# Shaping a minibinder against RecX

RecX is a bacterial regulatory protein that modulates the recombinase RecA. The site considered here was mostly helical, running from a helix near the N-terminus, with hydrophobic and basic side chains, through a loop to a second helical patch rich in aromatic residues.

Target sequence: MTTPNHQIRCYSAALKMLMRREHSKLELFNKLQLKGYDDEIIDSAITQLVEQNYQSDERFAEAFILMRFNQGKGPVRIASELKLRGISSFNLSDFDWFKSAKEIRKKKFGDIVSLDFKEQAKQKRFLQSRGFNLDQINQSF

Starting binder, 86 residues: MSRRRRRRRRRFRDKDYFKELSEAREKRLLEMAKKFAKEFLKQAEKNKDPKERKEYKKLIKEMLKEFIEEIIEIRKKDPDFFNYDD

Predicted complex (target, then binder):
């Protein structure tokens, strides 16, 4: 039988993580598991934190998307990273990804659009690595 | 009933914006600590065994101390505290 001390300690550890930034449920679960808490104790703590509105997958997704957008990441990469953190439903429509791709390209390579095929290919590979899709990359030129 | 605020496009690279986020975060952390203490002390009073109740209250005090220490550490951090790669 799990003692009350383990339950409170797990809850406290999770709350400290949430004090530092938003977390997804999966992210909290994995971090608490690495700290050595049993799955049942972790589930109980997260359920309580959700009920108290201290944890929200929705708030995590919003904060994550915003921070990645500010880092110059594109929506394909952001969606992949969200799914790895257990977020299956999220909204990317608050950001203009076509404008972002253009701004990121200009920042890295300058305002003048090269007509050289090899240079354009280099720039497209860079934008693809940032997670922009083909249409966003092509319209950034 | 709280009024819904109009959504505004924000300049998230604005240094004044990050200062406002840090101050709002500290206020939220203090409210969380207060709510934690209130809820768990209330739960402790439901325990009719005096020894268990005393032990539970001692644990709550230790954890509140840890929360205060965490808030102090967060105050020392660089404005870049939204690190999602940790």
């Amino acid at each position: 039988m799990t003692t009350p001390n383990h339950q409170i300690r797990c809850y406290s550890a999770a709350l400290k993580m949430l004090m530092r930034r938003e977390h997804s449920k999966l992210e909290l679960f994995n971090k608490l598991q690495l700290k050595g808490y049993d799955d049942e104790i972790i589930d109980s703590a997260i359920t309580q934190l959700v009920e108290q509105n201290y944890q929200s997958d929705e708030r995590f997704a919003e904060a994550f998307i915003l921070m990645r957008f500010n880092q110059g990441k594109g929506p394909v990469r952001i969606a992949s990273e969200l799914k790895l953190r257990g977020i299956s439903s999220f909204n990317l429509s608050d950001f203009d990804w076509f404008k972002s791709a253009k701004e990121i390209r200009k920042k890295k390579f300058g305002d003048i659009v090269s007509l050289d095929f090899k240079e354009q290919a280099k720039q497209k590979r860079f934008l693809q690595s940032r997670g922009f899709n083909l249409d966003q990359i092509n319209q950034s030129f | 009933m709280s009024r819904r605020r109009r959504r505004r496009r924000r300049r998230f690279r604005d240094k004044d914006y990050f200062k406002e986020l840090s101050e709002a975060r500290e206020k939220r952390l203090l409210e969380m600590a207060k709510k934690f203490a209130k809820e768990f002390l209330k739960q402790a009073e439901k325990n009719k065994d005096p020894k268990e109740r005393k032990e539970y209250k001692k644990l709550i005090k230790e954890m509140l101390k840890e929360f205060i220490e965490e808030i102090i550490e967060i105050r020392k951090k660089d404005p870049d505290f939204f690190n999602y790669d940790d």

In the starting design, the binder's second and third helices lay against target Ile8, Tyr11, Ser12, Leu15 and Met19, with salt bridges to Lys16 and Arg20. Its C-terminal tail reached target Arg21 and the patch around Phe64. All structures and binding effects described here were computed rather than measured, so however plausible, they remain predictions. Each candidate was made from, and compared with, the best design so far, called the template.

## The periphery and the N-terminal target helix

The first candidate, F12R, left predicted binding about the same. Binder Phe12, in a loop, had only grazed target Asn70, and arginine found no lasting partner. The position apparently contributed little with either side chain, and the starting design remained the template.

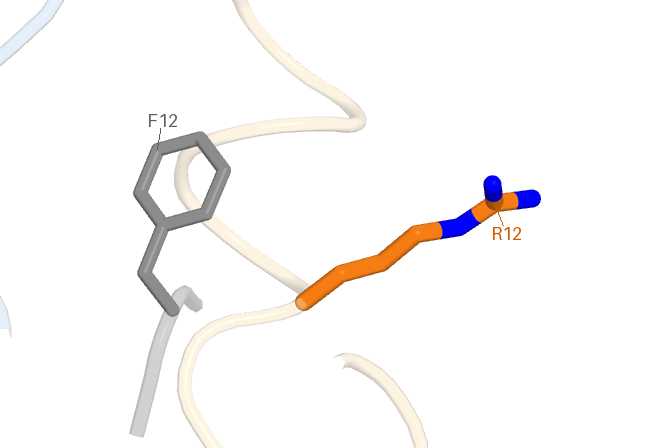
F12R, with the old binder laid onto the new pose, the old side chain gray and the new one orange; target residues are blue in close-ups, but none is near enough to be drawn here. Only one of the repeated predictions is pictured each time, with dashes for its possible hydrogen bonds; the description keeps to bonds found in a majority of the models.

Together, Y56F and E70Y were predicted to diminish binding. In the binder's third helix, Tyr56 had rested on target Ile8, while Glu70 had formed a salt bridge with target Arg20. Losing that charge pair was a plausible cause, but the candidate could not be placed reliably and neither mutation was tested alone. Both were dropped.

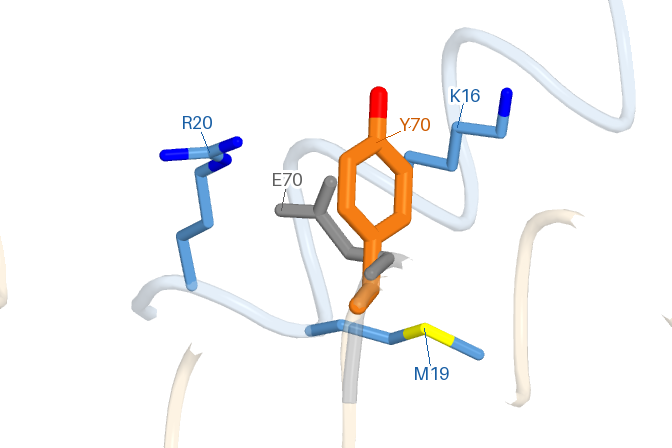
E70Y, with the variant laid onto the earlier design's pose, beside target Lys16, Met19 and Arg20.

With F40I, the modelled interaction was essentially unchanged. Phe40, in the binder's second helix, had touched target Ile8 and Tyr11, whereas isoleucine reached only Ile8. A fairly large aliphatic group seemed an adequate substitute for the ring, but the template kept phenylalanine.

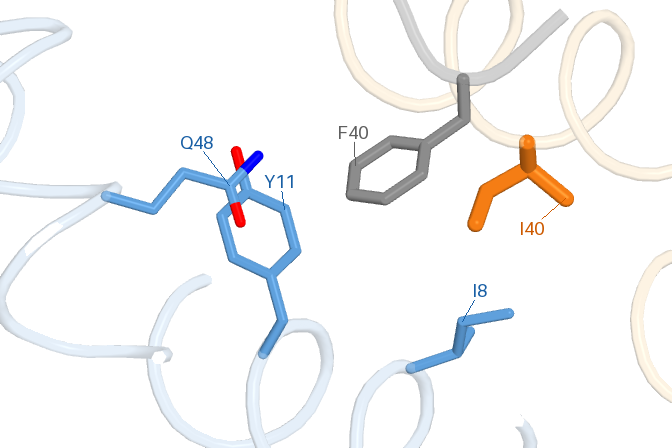
F40I with target Ile8, Tyr11 and Gln48.

## The aromatic patch

The pair D14V and Y84F was predicted to stabilize the complex. In the binder's tail, Phe84 kept the tyrosine's contacts with target Arg21, Phe60, Ala63, Phe64 and Met67, and its backbone hydrogen bond to Arg85. In the second helix, Asp14 had lacked a steady partner, while Val14 brushed target Phe69 and Asn70. Binder Phe18 also gained contact with target Leu66. Both mutations removed polar groups near largely hydrophobic surfaces, which may have helped, although their contributions could not be separated. Both entered the template.

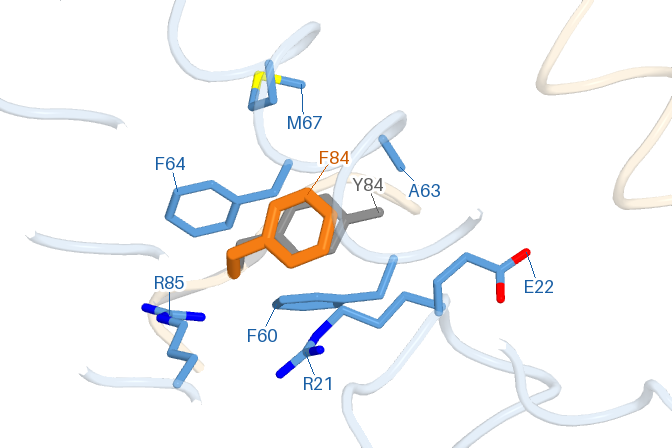
Y84F among target Arg21, Glu22, Phe60, Ala63, Phe64, Met67 and Arg85.

## The core around target Ile8 and Ser12

M63L made the modelled interaction much stronger and was carried forward. In the template's third helix, Met63 had lain against target Arg9 and Ser12; leucine lay against Ile8 and Ser12. Its compact, branched side chain probably fitted the hydrophobic Ile8 more closely, and it had less flexibility to lose on burial than methionine.

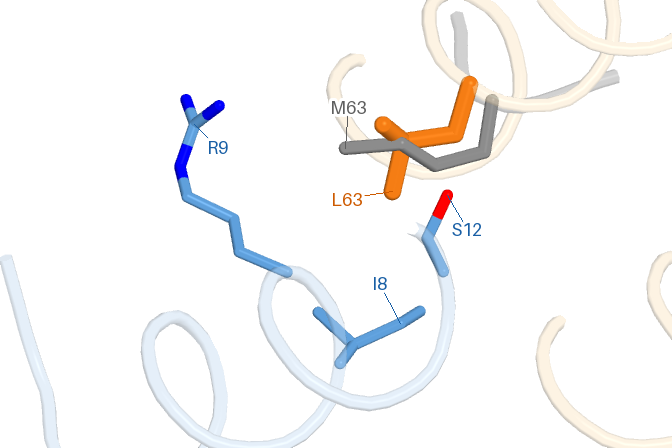
M63L with target Ile8, Arg9 and Ser12.

F67Y was predicted to destabilize the complex severely and was discarded. Binder Phe67, a turn farther along the same helix, had nestled among target Ser12, Leu15, Lys16 and Met19. Tyrosine kept all these neighbors and added a hydrogen bond to Ser12, so the contacts alone did not explain the loss. The extra hydroxyl may have crowded the site or been costly to bury.

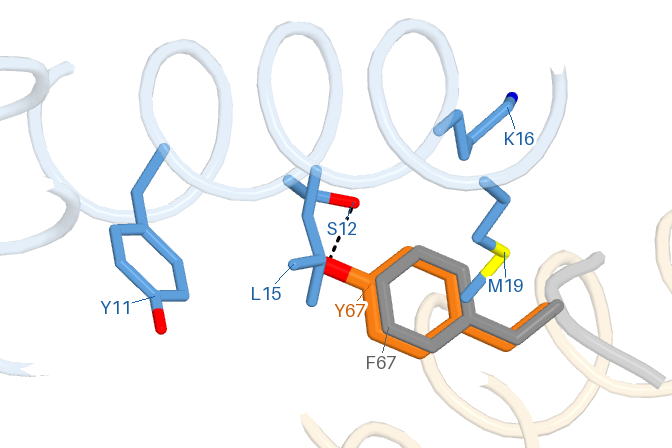
F67Y with target Tyr11, Ser12, Leu15, Lys16 and Met19.

The candidate carrying L63P showed a far weaker modelled interaction. Binder Leu63 had contacted target Ile8 and Ser12, but no trustworthy arrangement emerged with proline. Because proline lacks the amide hydrogen needed for helical hydrogen bonding, it probably distorted the third helix. Leucine stayed.

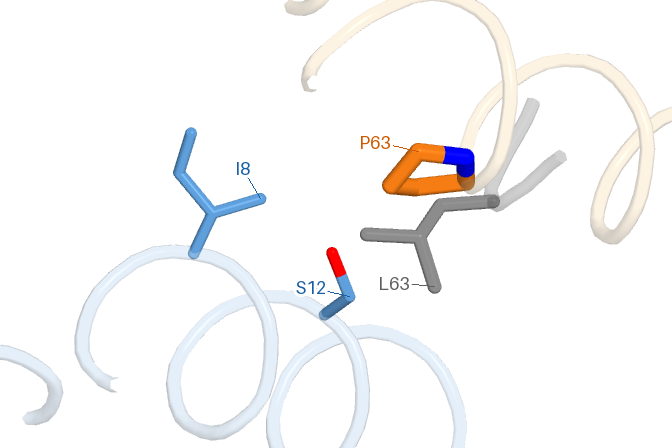
L63P with target Ile8 and Ser12.

F40V was predicted to diminish binding greatly and was set aside. Like isoleucine earlier, valine kept target Ile8 and lost Tyr11, so the missing Tyr11 contact was unlikely to be the whole cause. This time binder Ile60 and Leu63 also came away from target Ile8. Valine may have been too small to support the surrounding cluster, although the two substitutions were made in different templates.

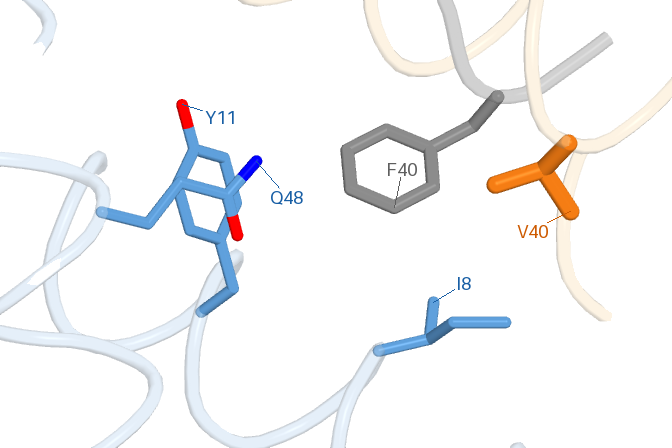
F40V with target Ile8, Tyr11 and Gln48.

F67H was predicted to boost binding, and this candidate became the template. Histidine gave up the phenylalanine's contact with target Leu15, stayed against Lys16 and Met19, and formed a hydrogen bond to Ser12. Binder Phe36 also gained contact with that serine. Since tyrosine had bonded to Ser12 too, the hydrogen bond alone could not account for the gain. More likely, the smaller ring supplied a polar partner without crowding the interface.

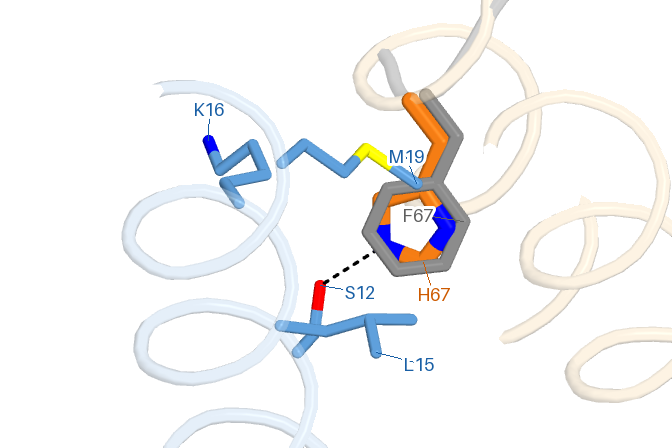
F67H with target Ser12, Leu15, Lys16 and Met19.

## Around the target's Arg21 loop

F81M made no appreciable difference to predicted binding. Phe81, in the binder's tail, had no persistent target contact in this template, while methionine leaned on target Arg21. An added contact at this edge apparently counted for little, and the mutation was not retained.

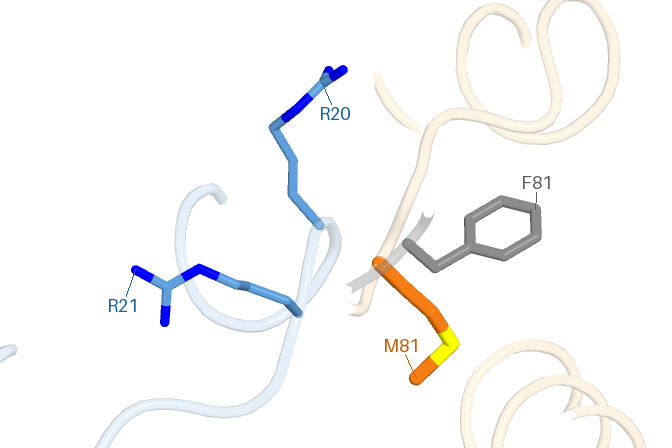
F81M with target Arg20 and Arg21.

The modelled interaction grew stronger with R25H, which joined the template. From the binder's second helix, Arg25 had hydrogen-bonded to the backbone of target Met19 and Arg20. Histidine bonded to the backbone of Leu18 and Met19 instead, and also settled against Met19 and Arg21. Farther along the interface, binder Tyr17 gained a hydrogen bond to target Glu62. A compact, mostly neutral ring plausibly suited this basic stretch of the target better than another positive charge.

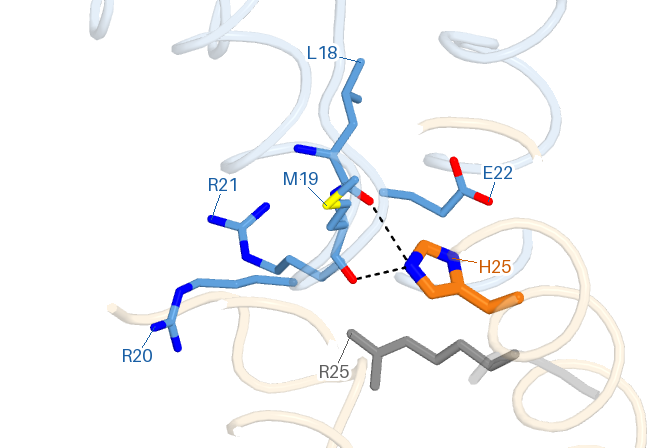
R25H with target Leu18, Met19, Arg20, Arg21 and Glu22.

F81E was predicted to destabilize the complex, so the template stood. Binder Phe81 now skimmed target Met19, Arg20 and Arg21, but glutamate made no stable contact, despite the nearby arginines. Since methionine had been tolerated, the position seemed to prefer a nonpolar group to a charge that found no partner.

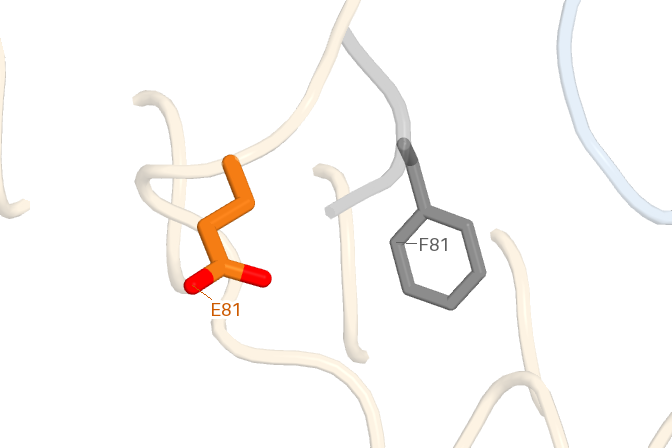
F81E, with the old binder laid onto the new pose and no target residue close enough to be drawn.

## The binder's helical faces and its ends

L21P weakened the modelled interaction and was not adopted. Binder Leu21 had packed against target Glu62 and Ala63, and proline held neither. Binder Val14 also lost target Phe69, and Tyr17 lost target Glu62, suggesting that proline had disturbed this whole stretch of the second helix.

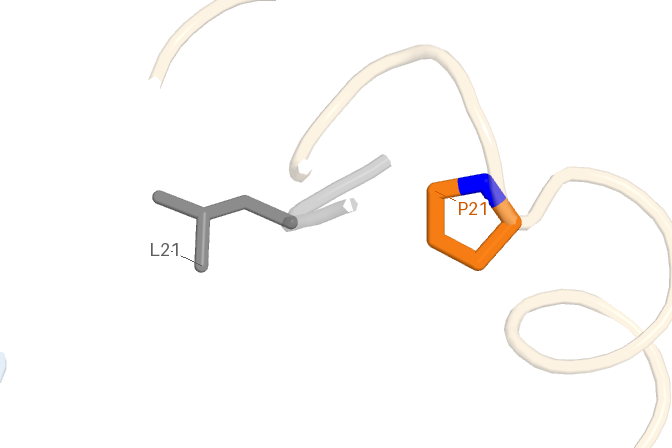
L21P, with the old binder laid onto the new pose; no target residue lies near enough to be shown.

Predicted binding held roughly steady with A33Q. Ala33, in the binder's second helix, had made only glancing contact with target Met19, and glutamine made none consistently. Other contacts shifted, with gains in the third helix perhaps offsetting losses in the second. The template kept alanine.

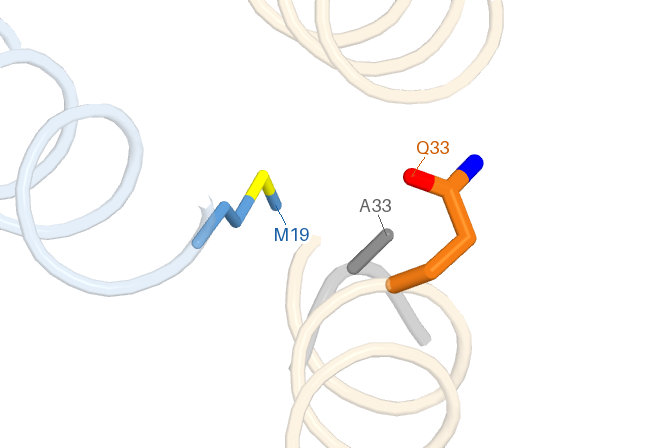
A33Q with target Met19.

For L63Y, the prediction was a sharply destabilized complex. Binder Leu63 had spanned target Ile8, Arg9 and Ser12 in this template, whereas tyrosine touched only Ile8. Contacts changed along the second helix too, where binder Met32 lost target Leu18. The aromatic ring was probably too bulky for the space that leucine filled, and the candidate was rejected.

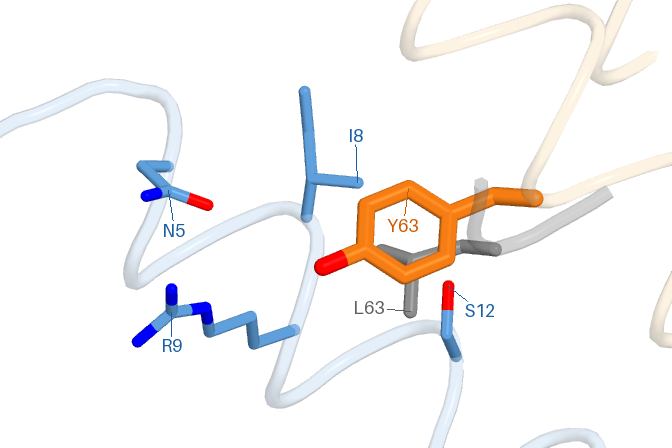
L63Y with target Asn5, Ile8, Arg9 and Ser12.

Combining S2H with F81E was predicted to diminish binding. Ser2, in the binder's first helix, had hydrogen-bonded to target Glu58, while histidine had no regular partner. Glu81 again gave up the light contacts with target Met19, Arg20 and Arg21. F81E alone had already been unfavorable in this template, so the effect of S2H remained uncertain. Neither was kept.

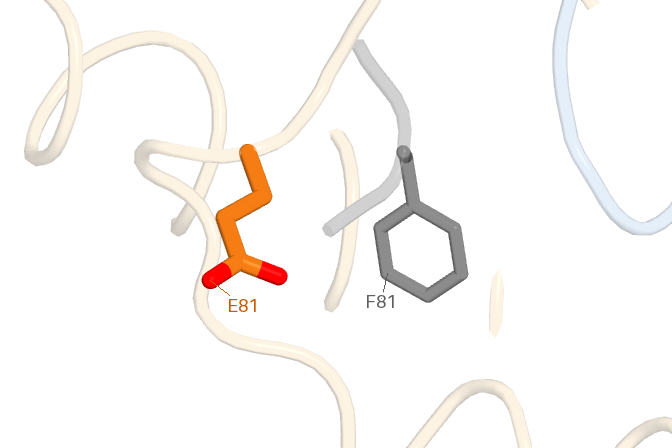
F81E in the double mutant, with the old binder laid onto the new pose and no target residue close enough to appear.

## The interface as a whole

The best design carried D14V, R25H, M63L, F67H and Y84F. Its interface was modelled with confidence, and its predicted binding was far stronger than that of the starting design.

Final sequence: MSRRRRRRRRRFRVKDYFKELSEAHEKRLLEMAKKFAKEFLKQAEKNKDPKERKEYKKLIKELLKEHIEEIIEIRKKDPDFFNFDD

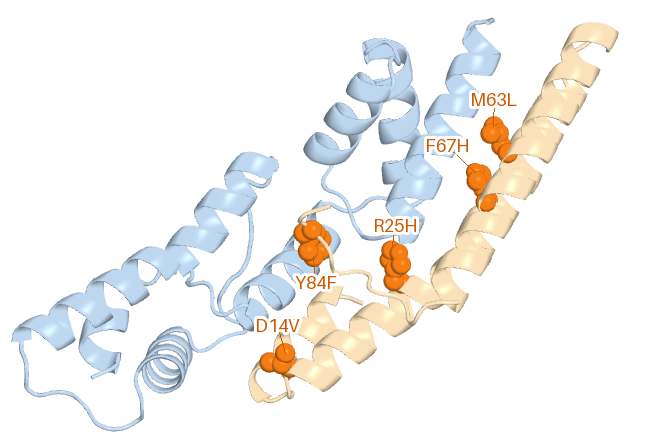
The whole final complex, with the target pale blue, the binder pale orange and side chains that differ from the start as orange spheres.

Against RecX, the predictions favored a closely fitted hydrophobic face over target Ile8, Tyr11, Leu15 and Met19, supplied by binder residues including Met32, Phe36, Phe40 and Leu63. Binder position 63 did best with leucine, and position 40 with phenylalanine or, in the starting design, isoleucine. Histidine was preferred at binder positions 67 and 25, where a small ring could both pack and hydrogen-bond, to target Ser12 and to the backbone of Leu18 and Met19 respectively.

At the aromatic patch, the predictions favored the nonpolar binder residues Val14 and Phe84, tested only together. The best design also retained salt bridges from binder Glu66, Glu70, Asp85 and Asp86 to the target's basic side chains, though none was tested alone.

The predictions argued against proline within the contacting helices, tyrosine at binder positions 63 and 67, valine at 40 and glutamate at 81. A new hydrogen bond was not sufficient in itself: the side chain that made it apparently also had to fit the space available.